Substitutions in a minibinder against a DUF6194 domain-containing protein

The target is a DUF6194 domain-containing protein, or possibly one domain of it.

Target sequence: MDPATIEAHIHALGGVETMTLGDDRFFIHNPDGDLPDERKMPFATIVTSDAYDSASDLGREGVYRLNIGLPRDSYRRLFGTPPAARADGGPLDTGHDATVLDVVVPHPVYASQHWVCVLNPGDETFATTVGPLLAEAHDFAARKSANRAARTGG

The binder is a 71-residue minibinder that faces the target with both strands and helices.

Starting binder sequence: LDYIFFVKGEDVLIFVDDEETGKGVLVHLRRKKKNGTVDYEEVYEALRKYNISEEDAKKLVNELKAKIARQ

Computed backbone of the complex, before any changes:
């Protein structure tokens, strides 16, 4: 499945803004279109190079990584207890190969925050696994937004 | 405290989300063109401006330094 098709599926979840830097895409829950830039947090991203980390060997032609920020319970259902963050913020030992295509694995840097990733998901993996996870991440972002409004509202 | 660094070319992005306080922060800085160095004092001050605690702001700056050193 190509990045543009994945982006269309993500936008179909509703209230989604895409922020771009070069070829990289950041998907943000912003249903009213009024979040200031300093308040944006992506629930999913697509990255196309090793500029951010080298764990997935993204220099291979046509290879990209979809990263998904899951709720704790969704991550735990897939992978159990996440690895602890490193003090230096470096790559985690997840026990999973982050270079394989079409396999959902813990995020090689941000698994401690319940992020997962997949390289070039195929249509079946997307329909059975990735799409549902994107919906869970989107719902989580929407809940966090509602909770922020309740705590900071007047 | 959830946070993600995106460091590519001249762009340094730090997304911060604190579920407990409900505070979200994006710090977007461009590296100084000479030597491509990051102004870490500017990063710290931006995080503090958005009420990230002194302890957390120091932690994030130190992790950013380590990340840039690995690139």
């Amino acid at each position: 499945m190509d990045p543009a098709t994945i982006e269309a599926h993500i936008h179909a979840l509703g209230g989604v803004e895409t922020m771009t830097l070069g070829d990289d895409r950041f998907f943000i829950h912003n249903p009213d279109g009024d979040l200031p830039d300093e308040r944006k947090m992506p629930f999913a991203t697509i990255v196309t190079s090793d500029a951010y980390d080298s764990a997935s060997d993204l220099g291979r032609e046509g290879v990209y990584r979809l990263n998904i920020g899951l709720p704790r319970d969704s991550y735990r259902r897939l992978f159990g207890t996440p690895p602890a963050a490193r003090a230096d913020g470096g790559p985690l030992d997840t026990g999973h190969d982050a270079t394989v295509l079409d396999v959902v694995v813990p995020h090689p840097v941000y698994a401690s925050q319940h992020w997962v990733c997949v390289l070039n998901p195929g249509d079946e993996t997307f329909a059975t696994t990735v799409g549902p996870l994107l919906a869970e991440a989107h719902d989580f972002a929407a809940r966090k937004s509602a909770n922020r409004a309740a705590r900071t509202g007047g | 405290l959830d946070y993600i660094f995106f460091v590519k070319g001249e762009d340094v992005l730090i997304f911060v989300d604190d579920e407990e306080t409900g505070k979200g922060v994006l710090v977007h800085l461009r590296r100084k063109k000479k030597n491509g160095t990051v102004d870490y004092e500017e990063v710290y001050e931006a995080l503090r401006k958005y009420n990230i605690s002194e302890e957390d702001a120091k932690k994030l700056v130190n992790e950013l330094k380590a990340k840039i050193a690995r690139q």

The target's site includes nonpolar and aromatic residues (M19, L21, F26, M41, P42, Y52, Y110, W115), a charged stretch from D37 to K40, a loop around D88 and G89, and the basic helix residues K144, R148 and R151.

All structures and binding effects here are computed, and none has been measured. Each mutant is compared with the parent, the best design up to that point.

1. Problem: Binder D2, in strand 1, rests against target Q113, and binder D11, in strand 2, against target L21. If D2F/D11A were the only difference from the parent, would predicted binding remain the same? Solution: No, it would decrease. The mutant cannot be placed reliably on the target. Both substitutions remove a negative charge, but their effects cannot be separated.

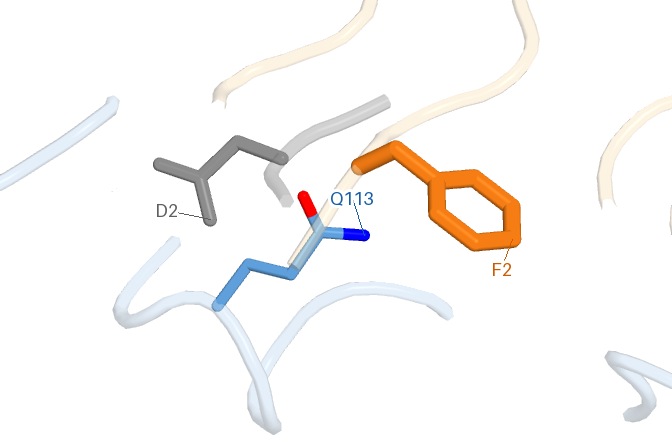
D2F near target Q113, with the mutant laid onto the parent's pose, the old side chain gray, the new one orange and target residues blue. Dashes in these pictures mark polar contacts in a single prediction; the text goes by what most predictions agree on, which may be fewer bonds.

2. Problem: Binder Y3, in strand 1, hydrogen-bonds through its backbone to target Q113, while binder L13, in strand 2, grazes target M19 and L21. Is Y3L/L13M predicted to improve on the parent? Solution: No, it is a large step backward, with no dependable binding position. Leucine could offer the same backbone bond, so the cause may be the lost aromatic ring, the more flexible methionine, or both.

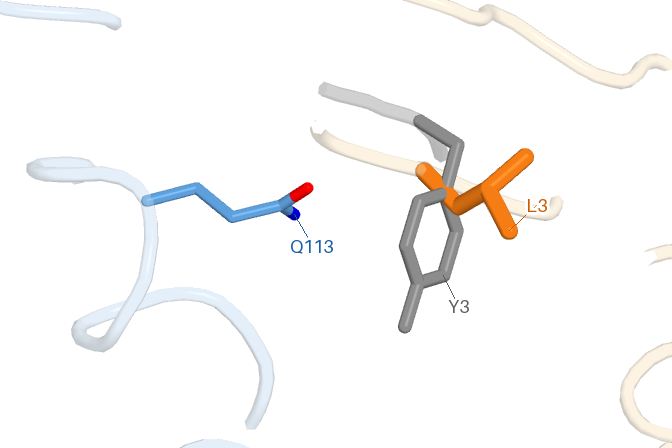
Y3L beside target Q113.

3. Problem: Binder I4, in strand 1, nestles against target M41, Y110 and W115, and binder V16, in strand 2, just reaches that methionine. How does predicted affinity change with I4V/V16R? Solution: It falls sharply, and the modelled complex is uncertain. Valine may underfill the hydrophobic patch and arginine may put a charge in nonpolar surroundings, but neither is tested alone.

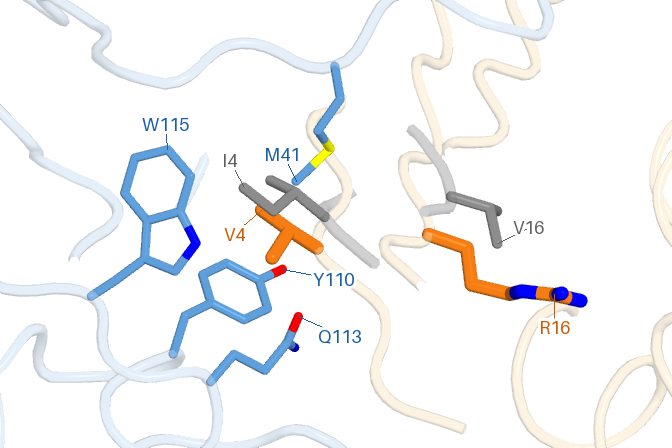
I4V/V16R with target M41, Y110, Q113 and W115.

4. Problem: Binder L13 lies at the fringe of target M19 and L21. How does L13F compare with the parent in predicted affinity? Solution: It falls short. No trustworthy arrangement emerges to show new contacts. Phenylalanine keeps the position hydrophobic, which suggests that its size or flat shape is the difficulty.

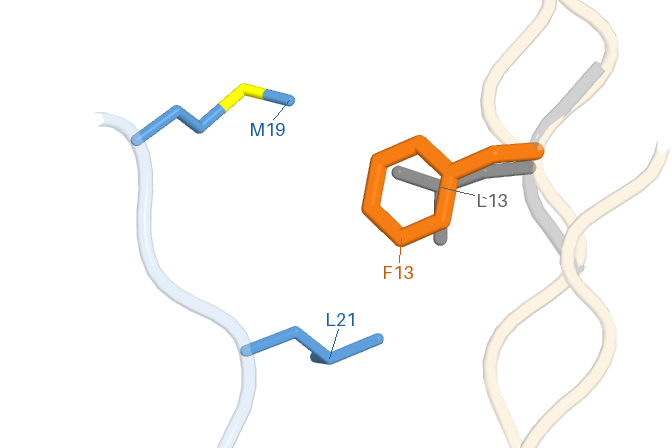
L13F beside target M19 and L21.

5. Problem: Binder V7, in strand 1, makes only glancing contact with target A51 and Y52. With V7W as the sole difference, would predicted binding stay the same? Solution: No, it would decrease. The binder's placement is unresolved, so the reason is tentative: a bulky indole may fit poorly where a compact, strand-favoring valine sits.

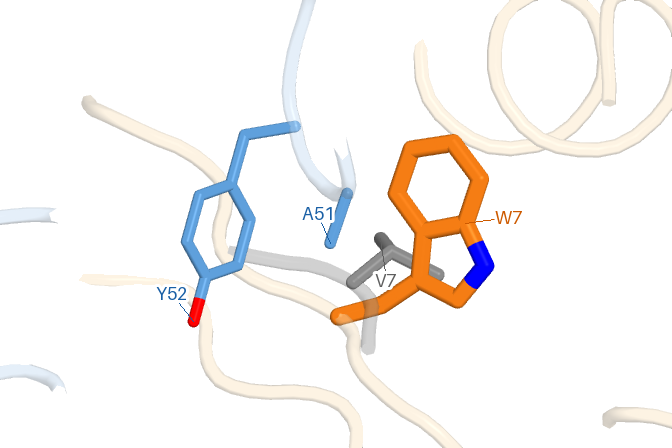
V7W near target A51 and Y52.

6. Problem: Binder V16 has little contact with the target beyond brushing M41. Is V16Y expected to be an improvement on the parent? Solution: No, it is a step backward, and no convincing complex results. Since this position hardly engages the target, tyrosine may instead disturb the binder's own packing around strand 2.

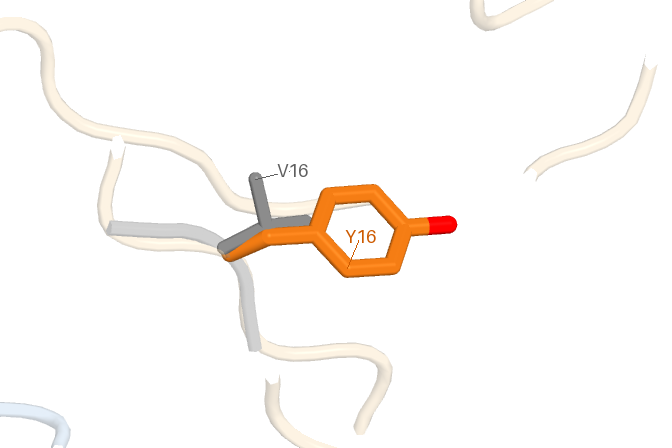
V16Y, with no target residue close enough to be drawn.

7. Problem: The backbone of binder Y3 bonds to target Q113, and binder L13 skims target M19 and L21. What happens to predicted affinity with Y3F/L13K? Solution: It drops steeply, leaving the binding geometry in doubt. Phenylalanine removes only a hydroxyl, whereas lysine brings a charge next to nonpolar target residues. Lysine is the likelier culprit on chemical grounds, though the pair cannot establish that.

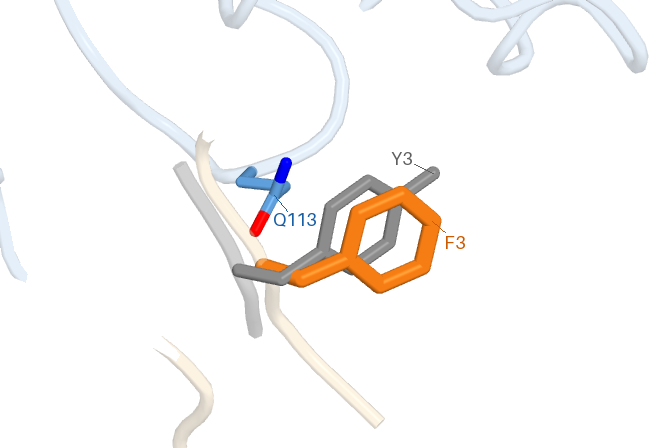
Y3F beside target Q113.

8. Problem: L13W puts the largest aromatic side chain where the binder's leucine lightly meets target M19 and L21. How does its predicted affinity compare with the parent's? Solution: It falls far short, and its contacts cannot be assigned reliably. Together with the milder loss from L13F, this suggests limited room at position 13.

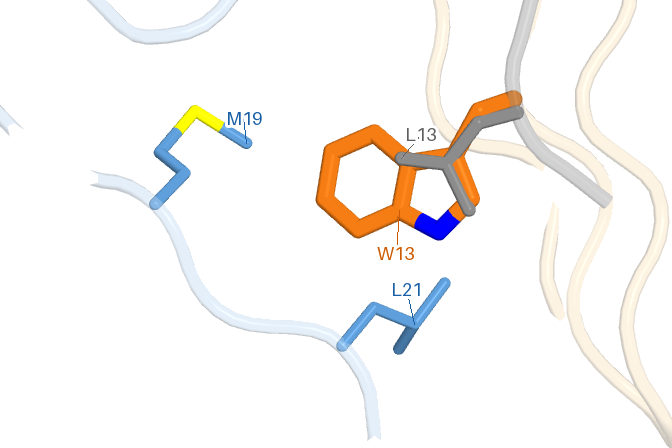
L13W beside target M19 and L21.

9. Problem: Binder L26, in strand 3, lies against target D37 and E38 and shares a backbone-to-backbone hydrogen bond with the latter. Would L26E alone leave predicted binding unchanged? Solution: No, it would decrease greatly. The model settles on no clear complex. Repulsion is a plausible cause, since glutamate places a negative charge beside two acidic target residues.

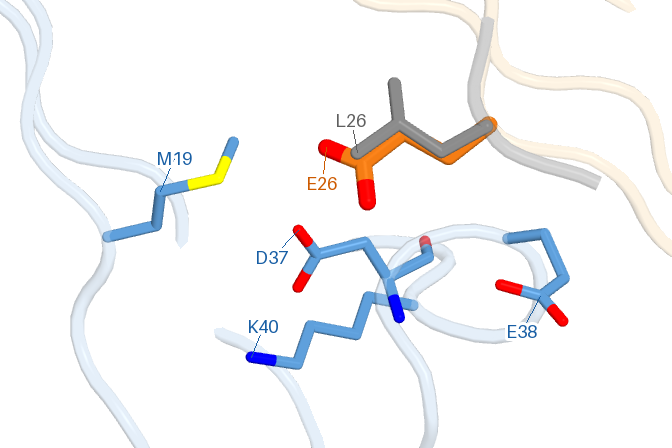
L26E with target M19, D37, E38 and K40.

10. Problem: Binder I4 sits against target M41, Y110 and W115. Is I4L, which moves the side chain's branch point, predicted to be an improvement? Solution: Yes, a large one, and this mutant becomes the parent. L4 keeps those neighbors and also reaches target P42. Elsewhere, binder L13 gains packing with target M19, while binder D2 and F6 lose contact with target Q113 and T45, respectively. Leucine and isoleucine are equal in size, so shape probably accounts for the better fit.

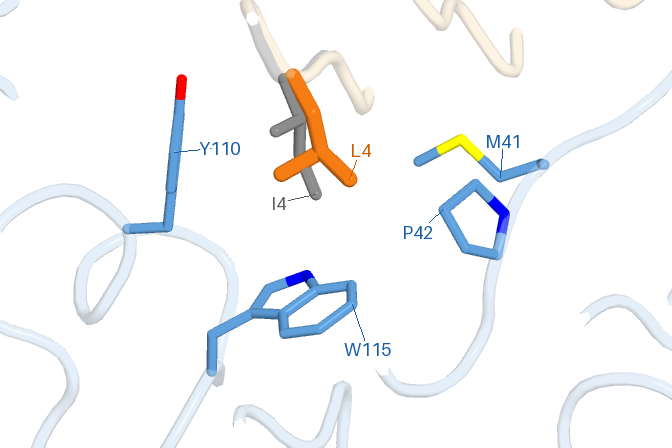
I4L among target M41, P42, Y110 and W115.

11. Problem: Binder L4 now contacts target M41, P42, Y110 and W115, while T21, in a binder loop, grazes target R151. How does L4W/T21W change predicted affinity? Solution: It falls sharply. The binder shifts, with W4 losing target M41 and W21 leaning on target R143. Binder L26 and H28 gain hydrogen bonds to target R39 and D37, but binder L13 and F15 both lose target M19, and F15 also loses target K40. Either tryptophan could be pushing the binder out of place.

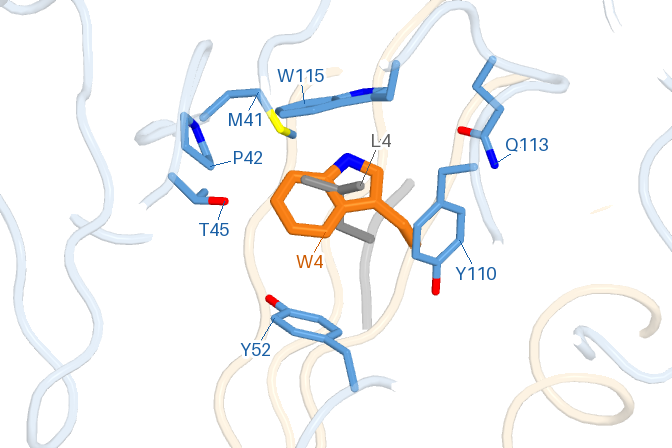
L4W with target M41, P42, T45, Y52, Y110, Q113 and W115.

12. Problem: Binder F15, in strand 2, spans target M19, F26, K40, M41 and P42, and binder E63, in helix 2, meets target D88 and G89. How does F15I/E63I compare with the parent in predicted affinity? Solution: It outperforms the parent, and both substitutions carry forward. I15 retains only target M41 and P42, and I63 rests on target D88. Binder Y3 gains packing with target Y110 and binder G24 a backbone bond to target R39, although binder L4 loses target M41 and P42. Removing an acid beside target D88 may relieve repulsion, but neither substitution can be credited alone.

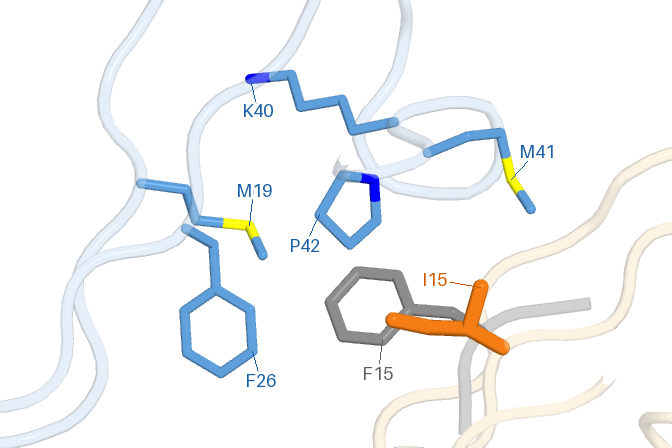
F15I with target M19, F26, K40, M41 and P42.

13. Problem: The binder's loop residue T21 is only just in reach of target R151. If T21D were the only change, would predicted binding remain the same? Solution: No, it would decrease greatly. D21 still only brushes the arginine and forms no salt bridge despite their opposite charges. The contacts do not explain the loss.

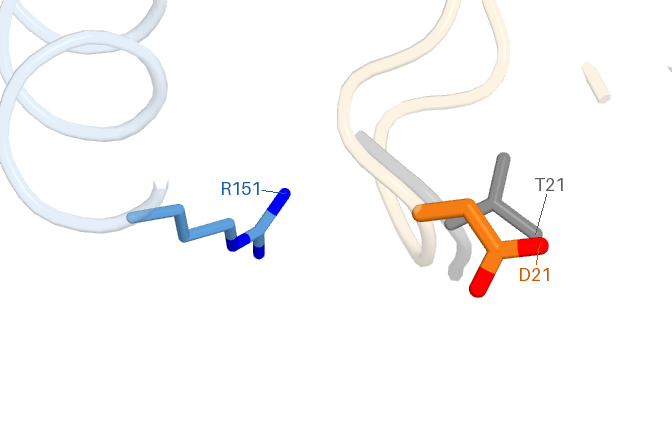
T21D near target R151.

14. Problem: Binder V25, in strand 3, makes faint contact with target E38, R39 and M41. Is V25A predicted to improve on the parent? Solution: Yes, and it becomes the new parent. A25 merely grazes target E38, but binder L4 regains target M41 and P42. The backbone bond to target R39 passes from binder G24 to G22, and binder L26 loses its bond to target E38. A smaller side chain may let L4 settle more fully into the hydrophobic patch.

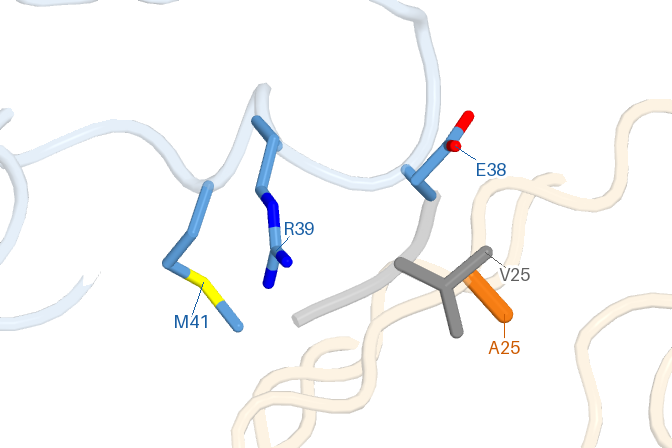
V25A near target E38, R39 and M41.

15. Problem: Binder F6, in strand 1, lies against the aromatic target residues F26 and Y52. What does F6V do to predicted affinity? Solution: It lowers it greatly. V6 still touches both rings, but binder L4 trades target M41 and W115 for F26, which binder L13 no longer contacts. Binder A25 gains a backbone bond to target E38. Valine probably leaves space that draws L4 away from its usual partners.

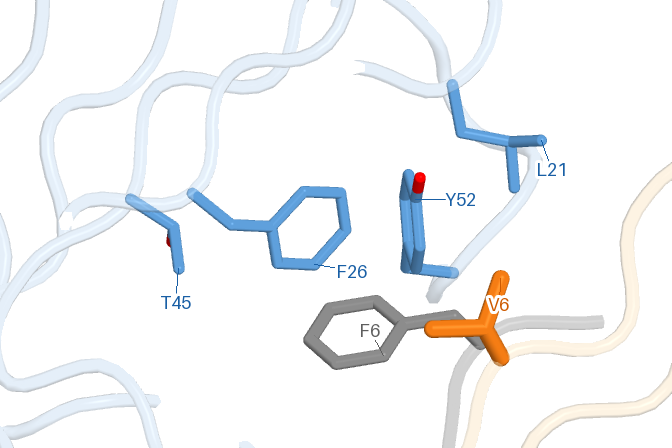
F6V with target L21, F26, T45 and Y52.

16. Problem: Binder G24, in strand 3, skirts target E38 and R39, while binder R70, in helix 2, forms a salt bridge with target D88 and bonds to its backbone. How does G24K/R70S compare with the parent in predicted affinity? Solution: It falls far short, with no reliable placement. Lysine may crowd or repel target R39, and serine cannot keep the salt bridge, so either could be responsible.

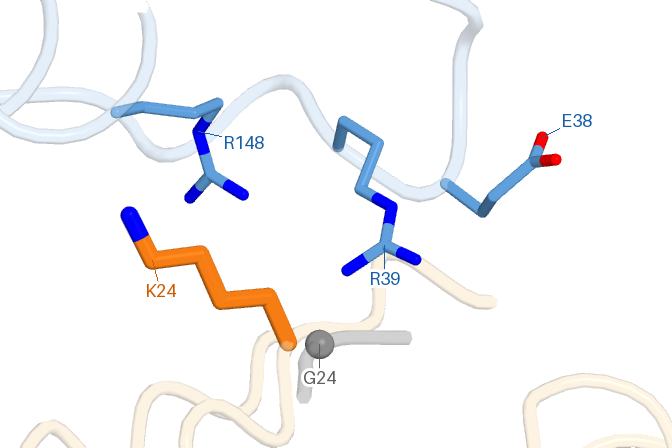
G24K near target E38, R39 and R148.

17. Problem: Binder A25 has only marginal contact with target E38. Would predicted binding stay the same with A25L alone? Solution: No, it would decrease. L25 brushes target E38, R39 and M41, and the contacts seen with valine return: binder G24 and L26 recover their backbone bonds, while binder L4 loses target M41 and P42. This reversal supports the idea that a small residue here helps L4 pack.

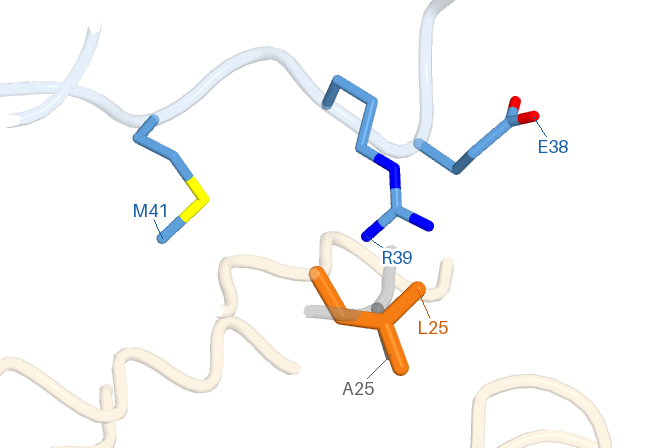
A25L near target E38, R39 and M41.

18. Problem: Binder K67, in helix 2, hydrogen-bonds to the backbone of target G89. Is K67T predicted to be an improvement? Solution: No, it is roughly equal, and the parent is retained. T67 makes no lasting target contact, but binder R70 and Q71 gain bonds to the backbones of target G89 and A51, which may compensate.

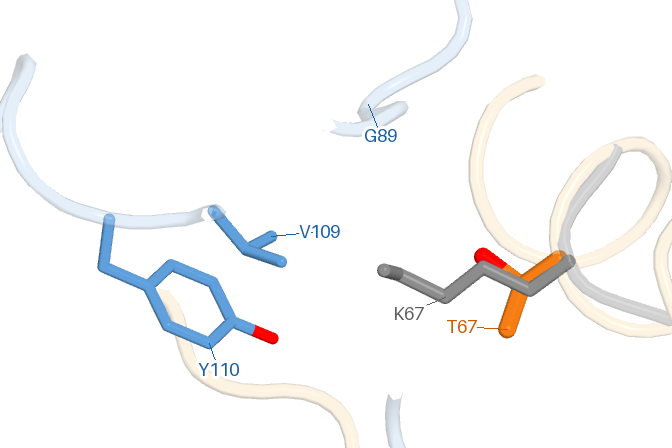
K67T with target G89, V109 and Y110.

The best design of the series carries I4L/F15I/V25A/E63I. It is predicted to bind far better than the start, and its interface is modelled with confidence.

Final binder sequence: LDYLFFVKGEDVLIIVDDEETGKGALVHLRRKKKNGTVDYEEVYEALRKYNISEEDAKKLVNILKAKIARQ

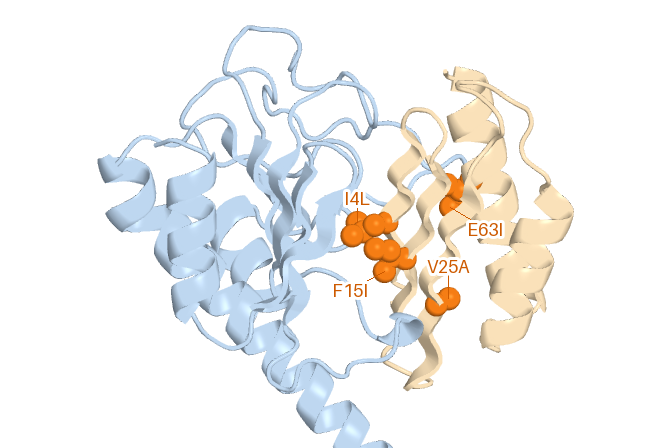
The whole final complex, with the target pale blue, the binder pale orange and the side chains that differ from the start as orange spheres.

The predictions favor a binder whose strands present closely fitted hydrophobic side chains. Position 4 does best with leucine, against target M41, P42, Y110 and W115, and position 6 prefers phenylalanine to valine, against target F26 and Y52. Leucine suits position 13, and alanine beats larger residues at 25. Isoleucines at 15 and 63 are favored as a pair.

Around this center, the backbones of binder Y3, F5 and G22 bond to target Q113, Y110 and R39. Salt bridges join binder K8 to target D24, binder D17 to target K144 and R148, and binder R70 to target D88, though none is tested in isolation. Binder K67 appears replaceable.

The predictions disfavor aromatic bulk at binder positions 7, 13 and 16, aspartate at 21, and glutamate at 26, beside the target's acidic D37 and E38. Overall, they favor matching the site's shape and charge over enlarging side chains to reach more of it.